# Substitutions in a minibinder against a Spo0E-like protein

The starting design is a 74-residue, three-helix minibinder, modelled against a Spo0E-like sporulation regulatory protein from Bacillales.

Target sequence: MDAKTLAEQIRELVEQLCLDAGYAAPELLAYIEKLEQDNRQMNQELKKLKLDAVRRASASAGMNSRLKDALRE

Starting binder sequence: SAREVERLGREIIRKLRKLHRLNPKVSLRLIDRFAPVLDQGVREARQSPMMATYAGQIFSAVLDPVEKLVARAQ

Here is the predicted structure of the unmutated complex.
């Protein structure tokens, strides 16, 4: 089970804040959704950078041959 | 920077406390739930400049509606 991201936790708190304050703004909710989208994109970019580092480490440490074995039929 | 993210987090808490004074329906309990999440953002911001930029964007986004709510309540 994945832990909630910073953006997800903040969105939940801001939504509750707006409900308690009696402030319903579709523009604010759309803005919060944009922040969640930006967070997902940033996490995808981080994932790509980590995979590149693993690939470089695998090439230098011979892990590349184990990955090939796992991918074979 | 991580220092700017920490400053934004402190600003958010200060304005939330002001909002509670102006509109008690915004409870202290809700404000207390913000504190650990903001602390998490500061810790993430200390990990790298990219995380600091990301956390800063989130904190700025939160500060905007909080300022609007304070202004509306005054």
């Amino acid at each position: 089970m994945d832990a909630k991201t910073l953006a997800e936790q903040i969105r939940e708190l801001v939504e509750q804040l707006c409900l308690d304050a009696g402030y319903a703004a579709p523009e604010l909710l759309a803005y919060i959704e944009k922040l969640e989208q930006d967070n997902r994109q940033m996490n995808q970019e981080l994932k790509k950078l980590k995979l590149d580092a693993v690939r470089r480490a695998s090439a230098s440490a011979g892990m590349n041959s184990r990955l090939k074995d796992a991918l074979r039929e | 920077s991580a220092r700017e993210v920490e400053r934004l987090g402190r600003e958010i808490i200060r304005k939330l406390r002001k909002l509670h004074r102006l509109n008690p329906k915004v409870s202290l309990r809700l404000i207390d739930r913000f504190a650990p999440v903001l602390d998490q953002g500061v810790r993430e911001a200390r990990q790298s400049p990219m995380m600091a930029t990301y956390a800063g964007q989130i904190f700025s986004a939160v500060l905007d509606p909080v300022e609007k709510l304070v202004a509306r309540a005054q």

All structures and outcomes described here are computed predictions, and none has been checked in the laboratory.

The binder lies against a largely helical, hydrophobic surface, mainly using its second and third helices. In helix 2, L30 meets target Q16 and L17, while R33, F34 and V37 gather around target L13, and Q40 hydrogen-bonds to target Q9. Helix 3 runs from Y54, beside target N39 and M42, through I58, A61, V62 and P65 to L69 and R72, which rest against target Y23. Binder L16 in helix 1 and V26 in the following loop help cover target L17.

Each mutant is built on the current lead, initially the starting design, and compared with it. Substitutions always refer to the binder.

## N23I/F34Y

N23I/F34Y leaves predicted binding about the same. In helix 2, Y34 keeps the ring against target L13 and adds a hydrogen bond to that residue's backbone. Loop position 23 still only grazes target A21, and binder K25 gains contact with target D20. A new hydrogen bond need not help, perhaps because its partners must first give up water. Neither substitution is kept.

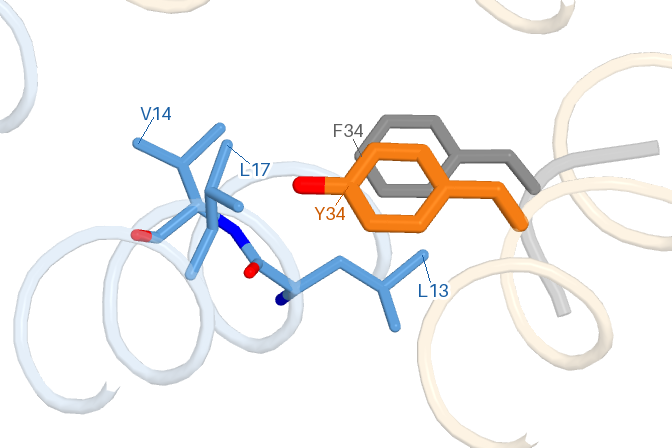
F34Y beside target L13, V14 and L17, with the old side chain in gray, the new one in orange and target residues in blue. Dashes in these pictures mark polar contacts in a single prediction; the text follows the consensus of the predictions, so the two can differ.

## Y54F/F59Y

Y54F/F59Y also comes out level in the prediction, so the starting design stays. Both sites lie in helix 3. Without its hydroxyl, residue 54 retains target N39 but loses target M42, which binder M50 picks up. Residue 59 remains at the fringe of target L6. Both side chains stay aromatic, which may explain the lack of change.

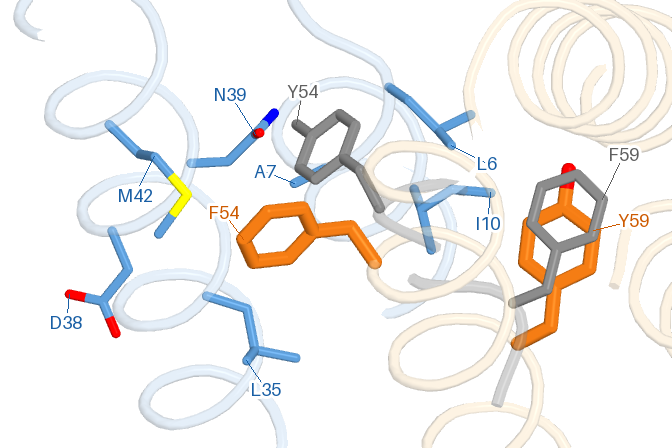
Y54F/F59Y with target L6, A7, I10, L35, D38, N39 and M42.

## P65F

P65F is predicted to bind far more tightly and becomes the current lead. The helix 3 proline touched only target L28, whereas phenylalanine spreads across target L17, C18, Y23, A25 and L28. The large ring probably fills a hydrophobic hollow that proline left open, and removing a proline may also favor a regular helix. Elsewhere, binder V26, M50 and Y54 gain contacts, while V62 draws away from target V14.

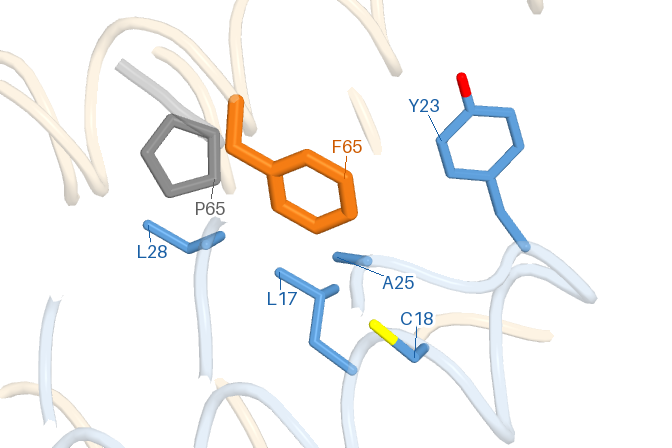
P65F among target L17, C18, Y23, A25 and L28.

## G41V/Y54H

G41V/Y54H comes out behind in the prediction and is dropped. V41 in helix 2 reaches target L6, but H54 loses that residue while keeping target L35 and N39. Binder I58 also leaves target L6 and A7, and Q40 loses its hydrogen bond. Either a branched valine shifting the helices or a smaller, more polar ring could be responsible.

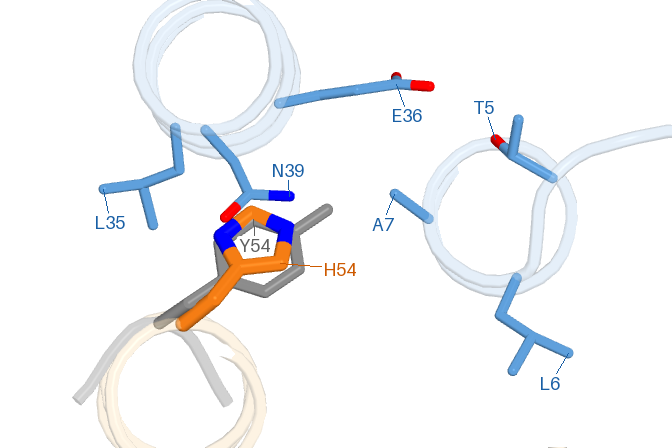
Y54H with target T5, L6, A7, L35, E36 and N39.

## V26Y

With V26Y, predicted binding is essentially unchanged, and valine stays. Tyrosine covers the same target residues from the loop, L17, D20 and A21, and binder K25 gains a hydrogen bond to the backbone of target D20. The site seems to have room for a ring without rewarding the extra bulk.

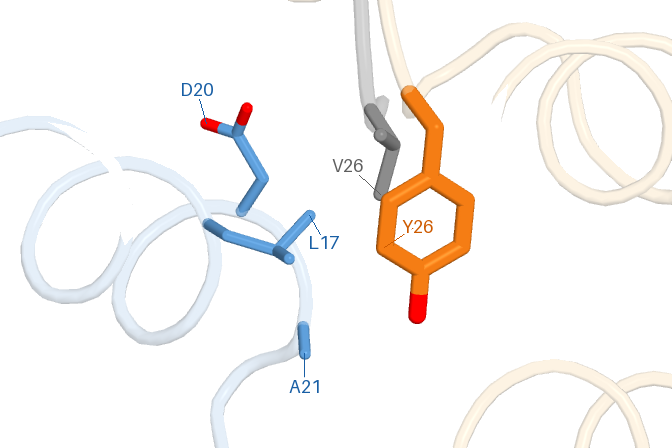
V26Y beside target L17, D20 and A21.

## G41A/A55I

G41A/A55I comes out ahead in the prediction, and both substitutions join P65F in the current lead. G41 in helix 2 and A55 in helix 3 scarcely reached target L6, and both replacements now sit against it. Better burial of this leucine is a plausible cause, though neither substitution can be credited alone. The backbone of binder S27 also gains a hydrogen bond to target D20, while the one from binder Q40 to target Q9 disappears.

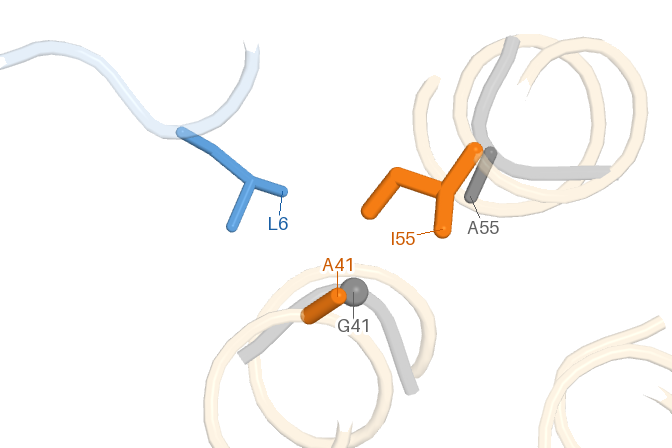
G41A/A55I around target L6.

## F65L

F65L is predicted to bind far more weakly, so phenylalanine remains. In the current lead, the ring touches target L17, C18, A25 and L28, whereas leucine reaches only target Y23 and L28. The hydrogen bond from binder S27 to target D20 goes too. Hydrophobicity alone appears insufficient here without the ring's reach and broad face.

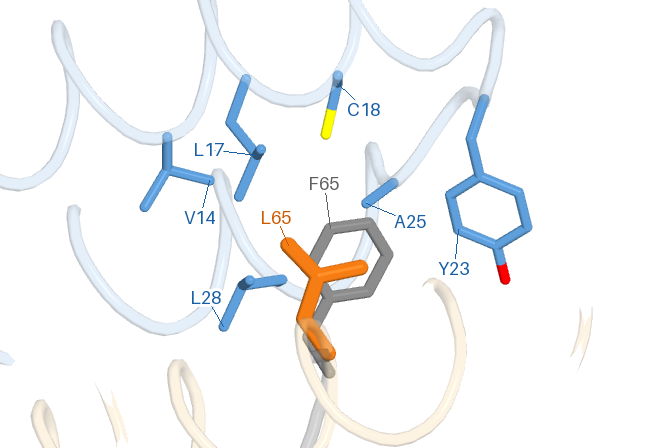
F65L among target V14, L17, C18, Y23, A25 and L28.

## V26I/R33Q

V26I/R33Q makes no appreciable difference to the prediction and is not carried forward. I26 keeps target D20 and A21 but loses target L17, and Q33 in helix 2 lies against target L13 as arginine did. This suggests that neither the charge at binder position 33 nor direct contact between position 26 and target L17 is essential.

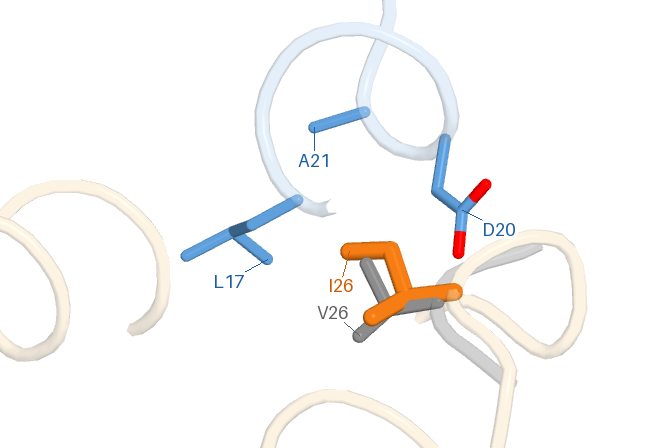
V26I beside target L17, D20 and A21.

## N23Y/F65I

N23Y/F65I falls far behind in the prediction and is discarded. The new loop tyrosine settles against target A21, while I65 trades target L17 and C18 for V14. Binder V26 and S27 both lose their hold on target D20. The resemblance to F65L points to loss of the ring, although N23Y may contribute.

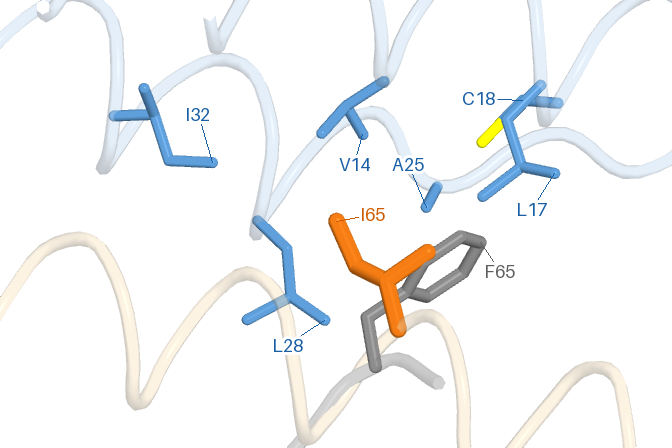
F65I among target V14, L17, C18, A25, L28 and I32.

## F34I

Weaker binding is predicted for F34I, and it is not kept. Isoleucine still meets target L13, so the local contacts do not explain the decline. Farther away, binder S27 loses its hydrogen bond to target D20. Replacing a flat ring with a branched side chain may subtly alter how helix 2 sits.

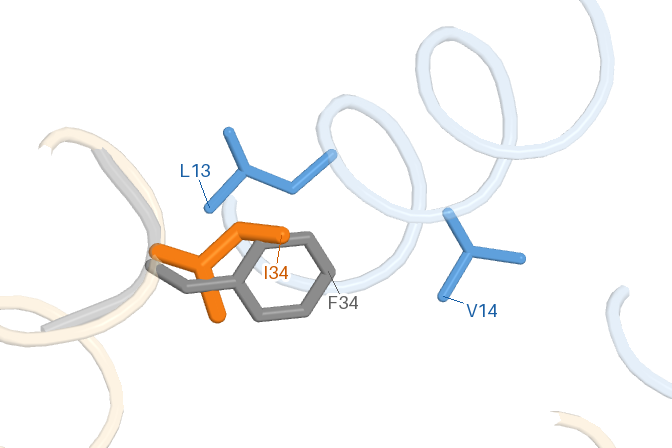
F34I next to target L13 and V14.

## M50S/R72L

M50S/R72L is predicted to bind about as tightly as the current lead, which stays in place. Early in helix 3, the short serine gives up methionine's packing against target M42 and L46. At the other end, L72 touches target Y23 as arginine did. Both ends appear tolerant, unless the two effects cancel.

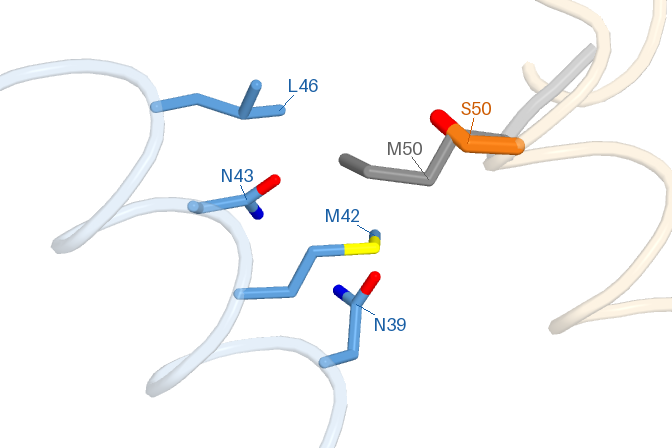
M50S with target N39, M42, N43 and L46.

## R10K

R10K is neutral in the prediction and is left out. Neither side chain at this helix 1 position makes lasting contact with the target, and both are positively charged, so the interface has little reason to respond.

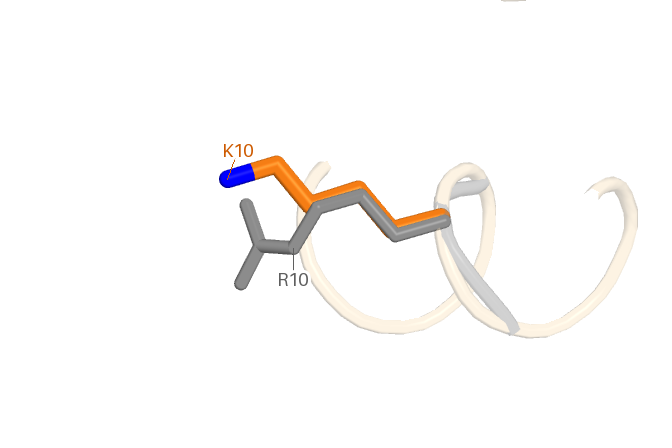
R10K, with no target residue close enough to be drawn.

## V26Q

V26Q comes out far behind in the prediction and is rejected. Valine touched target L17, D20 and A21, but glutamine retains only D20. Binder L16 also parts from target L17, and binder S27 loses its hydrogen bond. Given that tyrosine and isoleucine are tolerated, a polar amide seems poorly suited to covering this largely nonpolar patch.

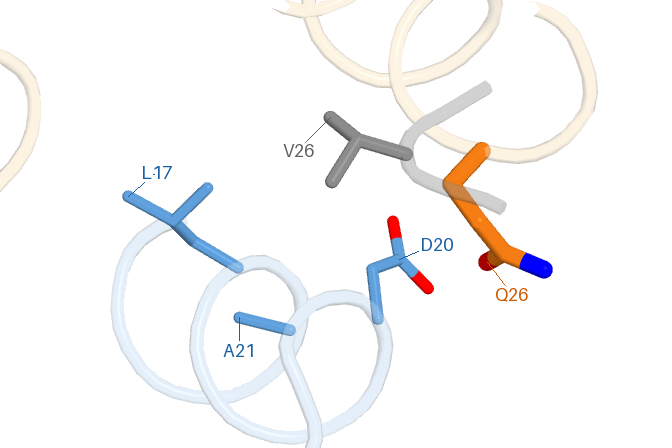
V26Q beside target L17, D20 and A21.

## V62I

V62I is predicted to bind more weakly, so valine is retained. This helix 3 valine lies just at the edge of target I10, V14, L28 and I32. Isoleucine makes firmer contact with target V14, but the bond between binder S27 and target D20 is lost. The added carbon may act as a wedge where there is little spare room.

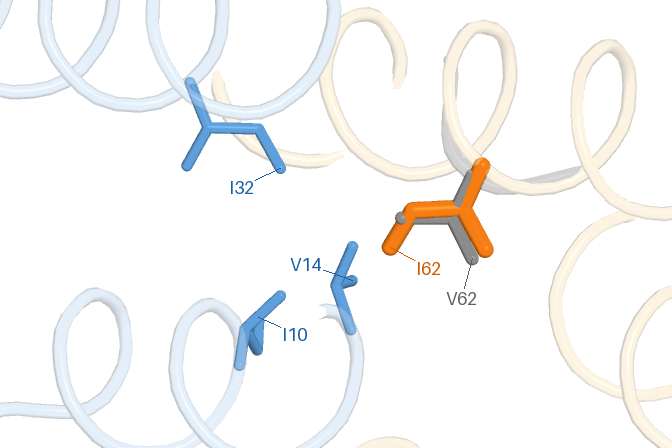
V62I with target I10, V14 and I32.

## V26N

For V26N, the prediction is much weaker binding, and the current lead stands. Like glutamine, asparagine keeps target D20 while losing target L17 and A21. This time the hydrogen bond from binder S27 survives, which strengthens the inference that the polar side chain itself is the problem.

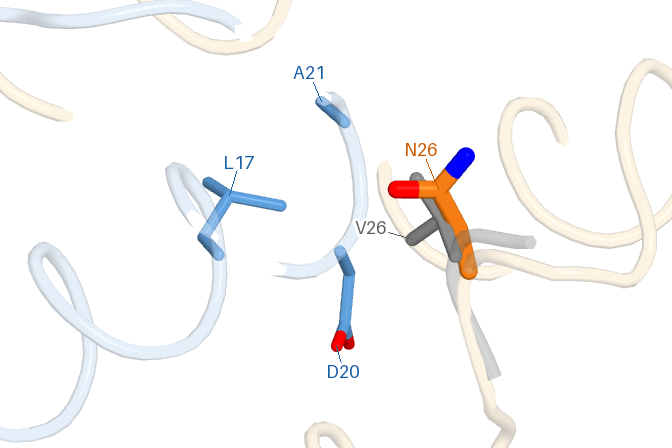
V26N beside target L17, D20 and A21.

## L19F/V26R

L19F/V26R trails the current lead by a wide margin in the prediction and is set aside. F19 in helix 1 gains contact with target A21. R26 touches target D20 and A21 and hydrogen-bonds to the backbone of D20, but leaves target L17, and binder S27 loses its bond. The result fits a preference for hydrophobic character at position 26, even beside an acidic target residue, although L19F may share the responsibility.

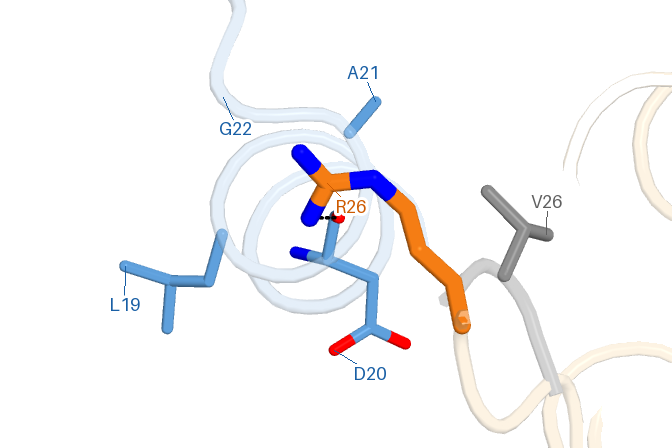
V26R with target L19, D20, A21 and G22, the old binder laid onto the new pose.

## E44M/I58F

E44M/I58F is predicted to bind much more weakly and is not adopted. M44 in helix 2 gains contact with target L6. In helix 3, F58 keeps target I32 and L35 but exchanges target I10 for A7, and the hydrogen bond from binder S27 is again absent. The ring may fit poorly between the target's helices, but its effect cannot be separated from that of E44M.

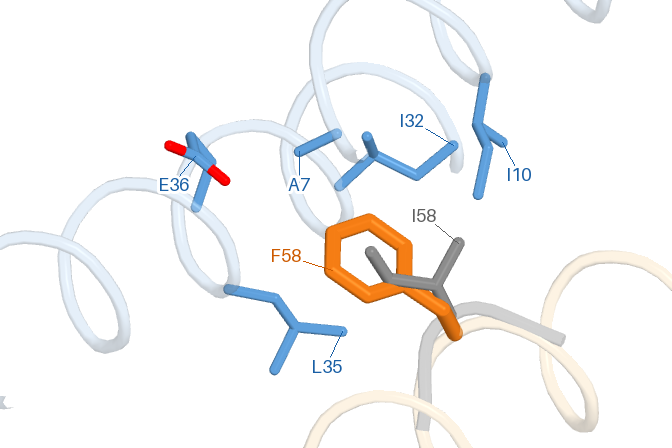
I58F among target A7, I10, I32, L35 and E36.

## F34M/A61S

F34M/A61S comes out behind in the prediction, and neither substitution is kept. M34 still meets target L13, and S61 in helix 3 still meets target Y31. Binder A41 loses target L6, while a few hydrophobic contacts form elsewhere, so the contacts give no clear explanation. Losing an aromatic ring or placing a hydroxyl at a nonpolar contact could each carry a cost.

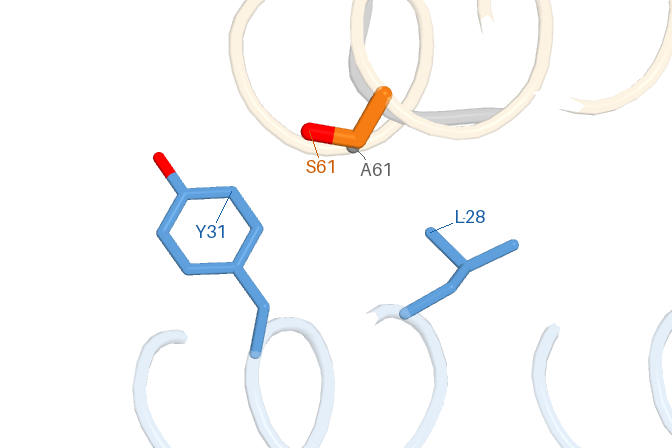
A61S next to target L28 and Y31.

## L30I/S60K

L30I/S60K roughly ties with the current lead in the prediction and does not replace it. I30 in helix 2 preserves leucine's contacts with target Q16 and L17, and position 60 in helix 3 has no steady target partner either way. Binder V26 loses target L17, while F34 and V37 reach target I10, among other shifts that may balance out.

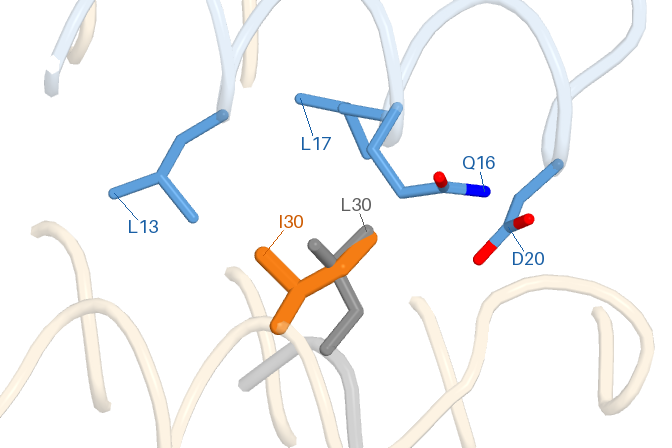
L30I with target L13, Q16, L17 and D20.

## The final design: G41A/A55I/P65F

The best design overall carries G41A/A55I/P65F. It is predicted to bind far more tightly than the starting design, and its interface is modelled with confidence.

Final binder sequence: SAREVERLGREIIRKLRKLHRLNPKVSLRLIDRFAPVLDQAVREARQSPMMATYIGQIFSAVLDFVEKLVARAQ

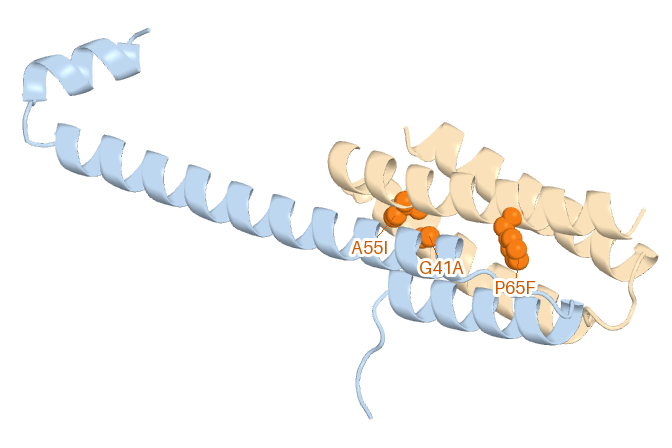
The whole final complex, with the target in pale blue, the binder in pale orange and the G41A/A55I/P65F side chains as orange spheres.

## What this target wants from a binder

Above all, the predictions favor phenylalanine at binder position 65, spanning target L17, C18, A25 and L28. Designs with proline, leucine or isoleucine there fare much worse. At position 26, beside target L17 and A21, they favor a substantial nonpolar surface: valine, isoleucine or tyrosine. Glutamine and asparagine are best avoided there, and probably arginine too.

Around target L6, the favored pair is binder A41 with I55. Against target L13, an aromatic residue at binder position 34 appears preferable. Extra bulk in the middle of helix 3 is disfavored at V62 and possibly at I58, while positions 10, 33, 50, 60 and 72 seem to tolerate the replacements tried.

The hydrogen bond from the binder's S27 backbone to target D20 vanishes in many mutants predicted to bind more weakly, so it may signal a well-seated loop, though keeping it guarantees nothing. Overall, the predictions favor hydrophobic side chains shaped to each site over simply adding contacts or hydrogen bonds.